The starting design was a nanobody of 114 residues directed at a quinol monooxygenase from Tsukamurella. All structures and binding effects described here were predicted from computer models, and none was measured.

Target: MTVLVSAVVKPTAEGRAAVREAIATALPLVRQEPGCISYDAAENESEFFFIEQWASPEALKAHSSSPAFTAMVQAIGELLQEPLQVRTGLAL

Starting design: QVQLVESGGGLVQAEGSLRLSCLVSGDWSSYFFIGWYRQAPGKQREFVARISLFGSTDYADSVRGRFTISKDNSKKTLYLQMGSLQPEDTAVYYCRLPGSDRYWGQGTQVTVSS

The two are predicted to dock like this:
Amino acid sequence: MTVLVSAVVKPTAEGRAAVREAIATALPLVRQEPGCISYDAAENESEFFFIEQWASPEALKAHSSSPAFTAMVQAIGELLQEPLQVRTGLAL
Amino acid sequence: QVQLVESGGGLVQAEGSLRLSCLVSGDWSSYFFIGWYRQAPGKQREFVARISLFGSTDYADSVRGRFTISKDNSKKTLYLQMGSLQPEDTAVYYCRLPGSDRYWGQGTQVTVSS
Repeated sequence: MTVLVSAVVKPTAEGRAAVREAIATALPLVRQEPGCISYDAAENESEFFFIEQWASPEALKAHSSSPAFTAMVQAIGELLQEPLQVRTGLAL
Repeated sequence: QVQLVESGGGLVQAEGSLRLSCLVSGDWSSYFFIGWYRQAPGKQREFVARISLFGSTDYADSVRGRFTISKDNSKKTLYLQMGSLQPEDTAVYYCRLPGSDRYWGQGTQVTVSS
């Protein structure tokens, strides 16, 4: 039932600071969403990435339309070099 | 590398319907959003609809309630069902992976006559 998620956000050089801020704003809000076990983001030289755990596929689906997630995606959507990439899977 | 090919455009009378398709070649399974944009003559491209990996949808206010975005993962195809078409919907419709200007289809023309 537990779902593991990884996501990659590759900002443009001009958009990096705005993307960082949008992610930082979203983190505490998403962590309070029903079924969020963990929601962590990191930044390296070229990208941001997320490592997430959700209690169920239903919780993850609800997250994908949540206010916090929707606001973050809206803020970053035109600041990326590449489209937002996500991988999901059931935990072994 | 992902390629996007639109089809299904054409000439239709006002109040009519059309269904657009976008065939996606390559591995699209990790891209979170896919959507439709349009460009009327002399106008900038504008957002029409998008669907997420998990099926959540978002629409421009001008098409909400008249258009429906959907996808069929087994056929790697994105759809736009357009109903109650008006002359103002006349445009070239593009399939796009949002977030980059590199992932646009070639477009399909929709012409709505009065």

Numbering runs sequentially along each chain, without an antibody scheme. The binder's CDR1 lay along a target strand, with S30 and F32 making backbone hydrogen bonds to target V86 and L84. In CDR2, F54 rested on target L60, S64 and T88. CDR3 met the target loop from E78 to P83, where binder R96 and R102 formed salt bridges with E78 and E82, respectively.

## Design 1: F33L+G99I

Binder F33 had packed on target V73, while G99 only grazed target G77 and L80 to E82. The pair was expected to weaken binding greatly and was dropped. No reliable pose emerged, and neither substitution could be blamed alone.

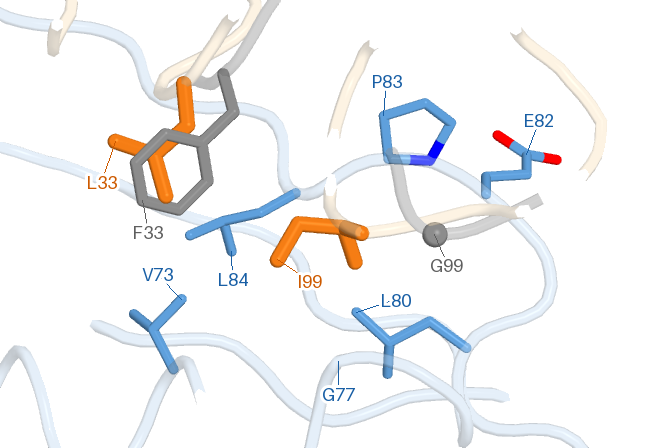
F33L+G99I near target V73, G77, L80 and L84, with old side chains gray, new ones orange and target residues blue. Here and below, any dashes link polar atoms that lie close in one sampled model; the text follows the consensus of the predictions, so the two can differ.

## Design 2: D101R

Binder D101 had no steady contact with the target. D101R was predicted to make the binder more potent, and this became the working design. R101 packed on target E78, while binder F32 gained packing on target S64 and Y103 on target E82. Replacing a negative charge with a positive one probably suited this acidic loop.

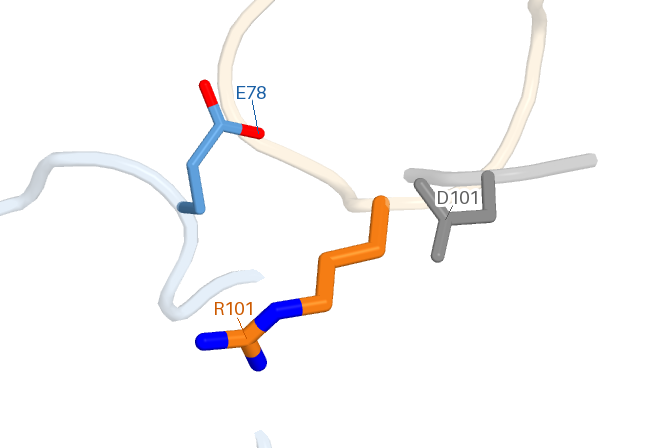
D101R beside target E78.

## Design 3: S100E

Binder S100 had hydrogen-bonded to the backbone of target Q81 and packed on E82 and P83. The computed call for S100E was sharply reduced binding, so serine stayed. The model found no dependable pose. Glutamate may have been too large for a site so close to the target backbone.

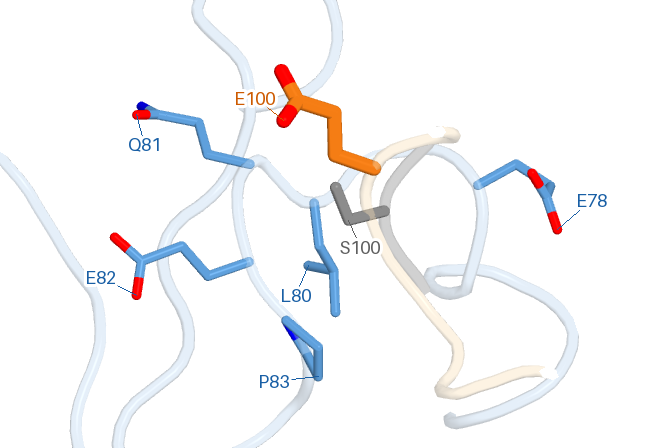
S100E near target Q81, E82 and P83.

## Design 4: G99L

Binder G99 had made a backbone hydrogen bond with target L80. Following G99L, the binder was predicted to bind much more strongly, and the substitution joined the working design. L99 packed on target V73, I76, L80 and L84, and its backbone bonded to both L79 and L80. Elsewhere, binder R101 gained a salt bridge to target E78, S30 a hydrogen bond to target Q85, and R102 one to the target Q81 backbone. Leucine apparently filled a hydrophobic pocket that glycine had left empty.

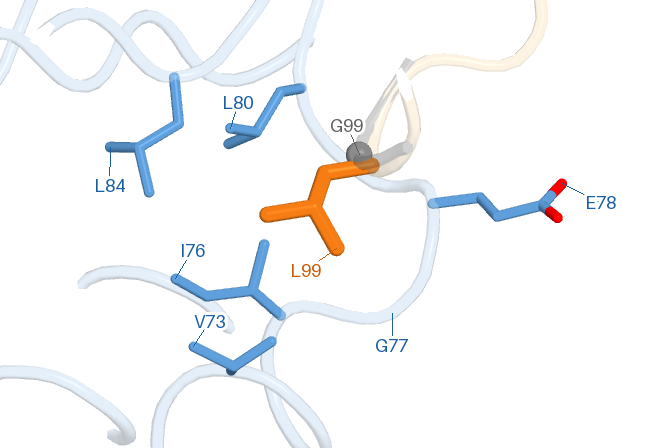
G99L among target V73, I76, L80 and L84.

## Design 5: F54I

Binder F54 had rested on target L60, K61, S64 and T88. F54I was expected to weaken binding severely and was set aside. It gave no trustworthy pose, perhaps because a shorter, branched side chain could not span the surface the ring had covered.

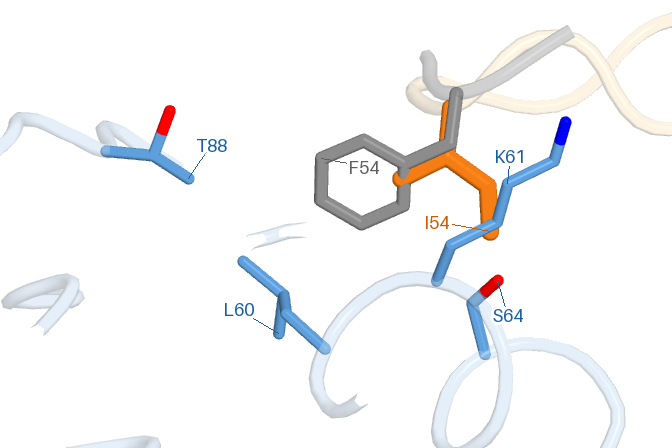
F54I laid onto the earlier design's pose, with target L60, K61, S64 and T88.

## Design 6: F33W

Binder F33 had contacted target V73. In the model, F33W left the binder far less potent than the working design, which kept phenylalanine. W33 reached target F69 as well as V73, so the contacts did not explain the loss. The larger ring system may have fitted poorly.

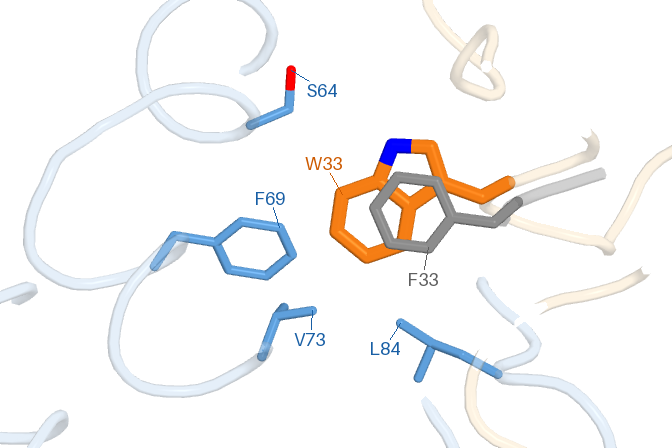
F33W near target F69 and V73.

## Design 7: S29W+R102K

Binder S29 had brushed target V86, and R102 had hydrogen-bonded to the backbone of target Q81. Predicted binding was down heavily, and the pair was discarded. W29 found no steady partner. K102 packed on target E82 and formed a salt bridge with it in place of the Q81 bond. Binder S100 gained packing on target P83, while Y103 lost its packing on E82. Either substitution could have been responsible.

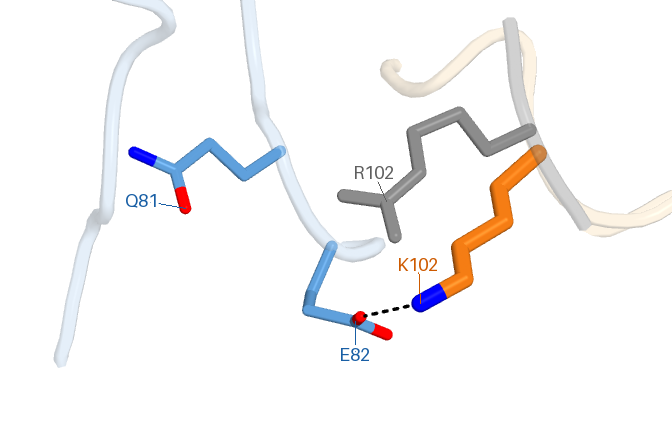
R102K beside target Q81 and E82.

## Design 8: L97V

Binder L97 had packed on target P83. After L97V, modelled binding was much weaker, so leucine was retained. V97 still touched P83, and binder R102 gained a salt bridge to target E82. However, binder L99, S100 and R102 lost hydrogen bonds to the backbone of target L79, L80 and Q81, respectively. Valine probably shifted CDR3 against the target loop.

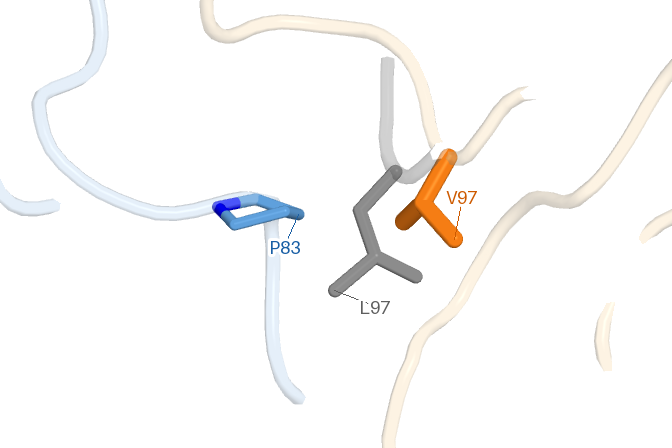
L97V beside target P83.

## Design 9: S29P+R101S

Binder S29 had only skimmed target V86, whereas R101 had packed on target E78 and formed a salt bridge with it. The pair was expected to impair binding greatly and was not kept. P29 had no steady contact, and S101 scarcely reached E78. Losing the charge pair was a plausible cause, though proline might also have disturbed CDR1.

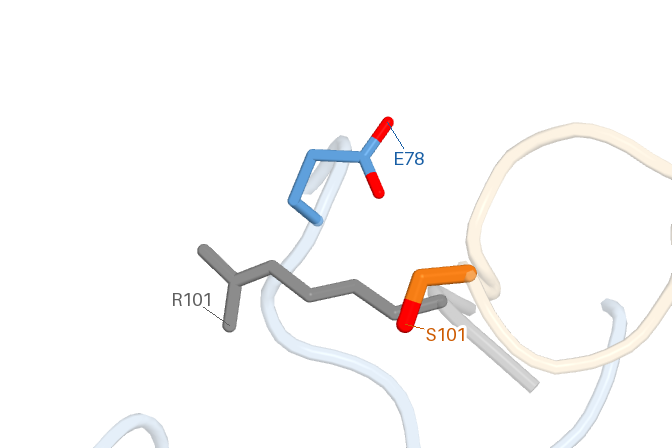
R101S beside target E78.

## Design 10: S100R

Binder S100 had hydrogen-bonded to the backbone of target L80. S100R was predicted to render the binder far less potent and was dropped. No credible pose was found. With both charges now faring badly here, size or the missing hydroxyl seemed the likelier problem.

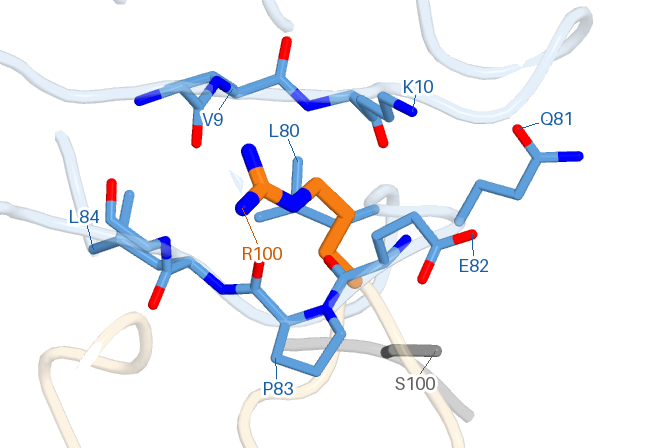
S100R laid onto the earlier design's pose, near target V8 to K10 and L80 to Q85.

## Design 11: D27A

Binder D27 had formed a salt bridge with target R87. The prediction for D27A was a steep fall in binding, so aspartate stayed. A27 made no steady contact, suggesting that the charge pair had helped secure CDR1 to the target strand.

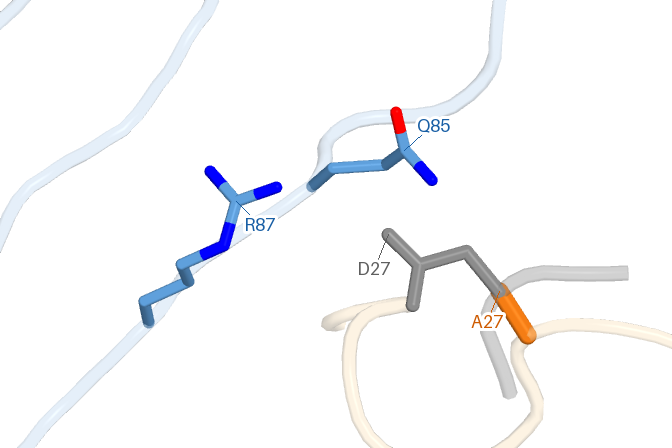
D27A near target Q85 and R87.

## Design 12: F33Y+Y103F

Binder F33 had packed on target V73, and Y103 on target E82 and P83. With both substitutions, the binder was predicted to bind more strongly, and it became the working design. The new rings kept the same partners, and binder R102 gained a salt bridge to target E82. That bridge may have helped, but the gain could not be assigned to either substitution.

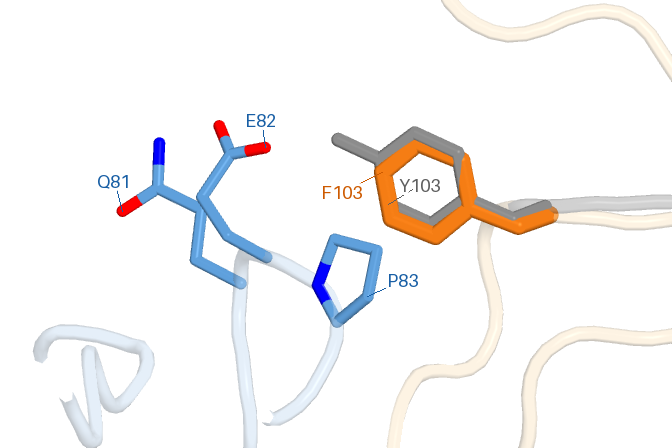
Y103F near target Q81, E82 and P83.

## Design 13: R96K+L99Y

Binder R96 had formed a salt bridge with target E78, and L99 had occupied the pocket of target V73, I76, L80 and L84. The pair was expected to weaken binding drastically and was discarded. The model could not place the binder with confidence. Tyrosine may have overfilled the pocket, or lysine may have paired less well with E78.

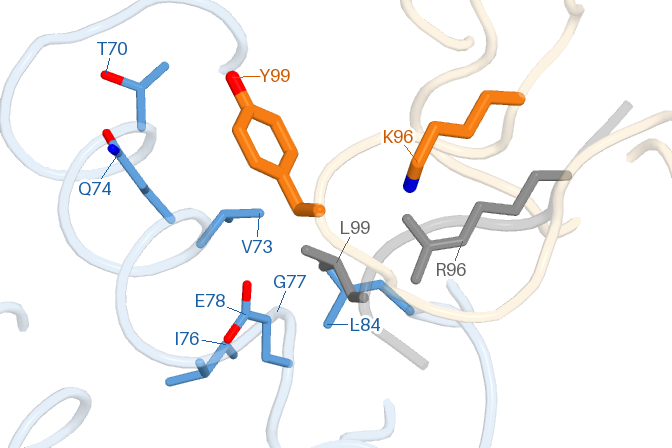
R96K+L99Y near target V73, I76, E78 and L84.

## Design 14: S100I

Binder S100 had retained its hydrogen bond to the target L80 backbone. S100I was computed to make the binder much less potent and was not adopted. Again there was no reliable pose. Acidic, basic and hydrophobic replacements had all fared poorly, which pointed to a need for serine's small size or its hydroxyl.

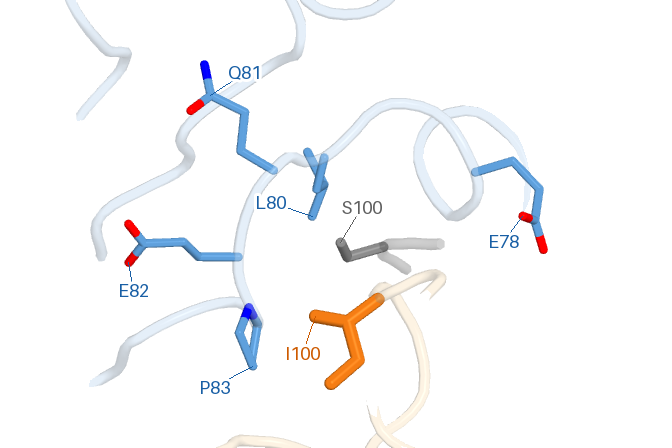
S100I near target L80, Q81, E82 and P83.

## Design 15: L99G+F103Y

Binder L99 had filled the target's hydrophobic pocket, and F103 had packed on target E82 and P83. The computed call was for far lower binding, leaving the working design unchanged. G99 kept only its backbone bond to target L80. Y103 added a hydrogen bond to E82, and binder S100 gained packing there, but binder D27 and S30 lost their bonds to target Q85, and D27 its bridge to R87. The emptied pocket was the likeliest cause, given the effect of G99L alone.

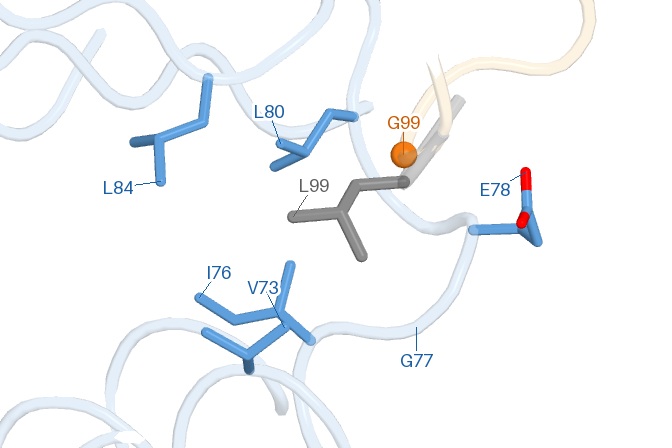
L99G among target V73, I76, L80 and L84.

## Design 16: L99Y+R101N

Binder L99 had packed on target V73, I76, L80 and L84, while R101 had paired with target E78. Following these substitutions, predicted binding was much weaker, and both were dropped. No dependable pose emerged. Tyrosine again may have been too bulky, but asparagine also removed a positive charge, so the causes could not be separated.

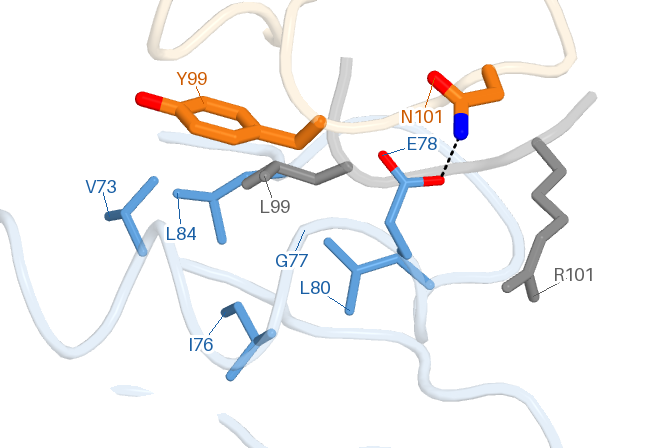
L99Y+R101N near target V73, I76, E78, L80 and L84.

## Design 17: Y33F+L99G

Binder Y33 had rested on target V73, which also lined the pocket holding L99. The pair was expected to weaken binding greatly and was not kept. F33 touched target F69 and V73. G99 preserved the backbone bonds to target L79 and L80 but lost the packing. Binder D27 lost its bond to target Q85, and R101 its bridge to target E78. Backbone pairing apparently could not replace a filled pocket, although Y33F may have contributed.

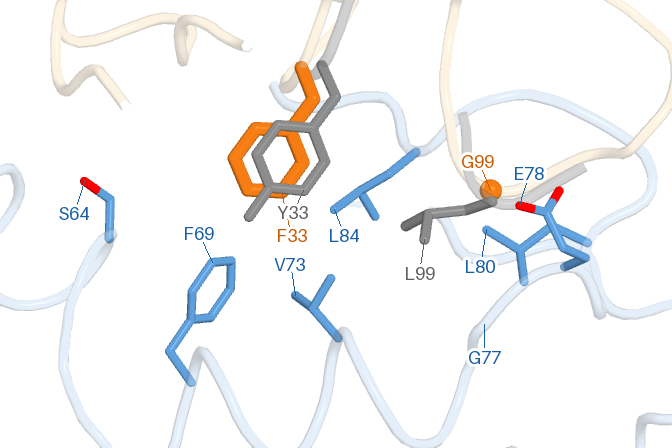
Y33F+L99G near target F69, V73, L80 and L84.

## What the target wants

The best design overall was design 12, carrying F33Y+G99L+D101R+Y103F. It had a confidently modelled interface and was predicted to bind far better than the starting design.

Final design: QVQLVESGGGLVQAEGSLRLSCLVSGDWSSYFYIGWYRQAPGKQREFVARISLFGSTDYADSVRGRFTISKDNSKKTLYLQMGSLQPEDTAVYYCRLPLSRRFWGQGTQVTVSS

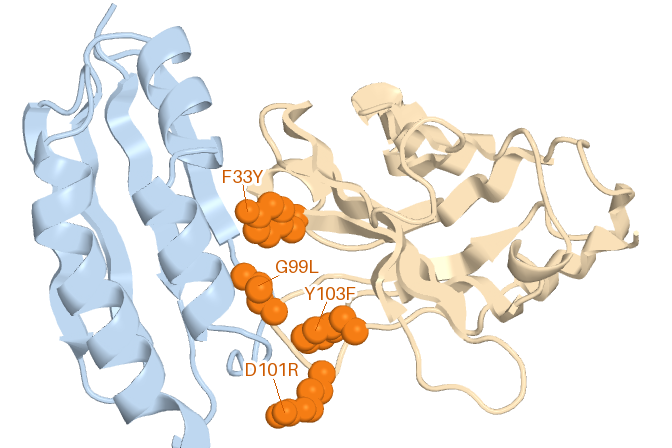
The whole final complex, with the target pale blue, the binder pale orange and side chains that differ from the start as orange spheres.

The predictions favored leucine at binder position 99, filling the pocket of target V73, I76, L80 and L84 while its backbone paired with the target loop. Around it they favored L97 on target P83, a small serine at 100, and arginine at 101 facing target E78. Binder R96 and R102 also met the loop's glutamates, though their replacements were tried only in pairs.

Outside CDR3, the predictions favored an acidic binder residue at 27 opposite target R87, and phenylalanine at 54 over target L60, K61, S64 and T88. Binder S30, Y31 and F32 held the target strand but were never varied. Y33 on target V73 and F103 on target E82 and P83 were favored as a pair.

The predictions argued against larger side chains at binder position 100, tryptophan at 33, isoleucine at 54, valine at 97 and alanine at 27. They also disfavored glycine at 99. Isoleucine and tyrosine there fared poorly too, but only alongside other substitutions.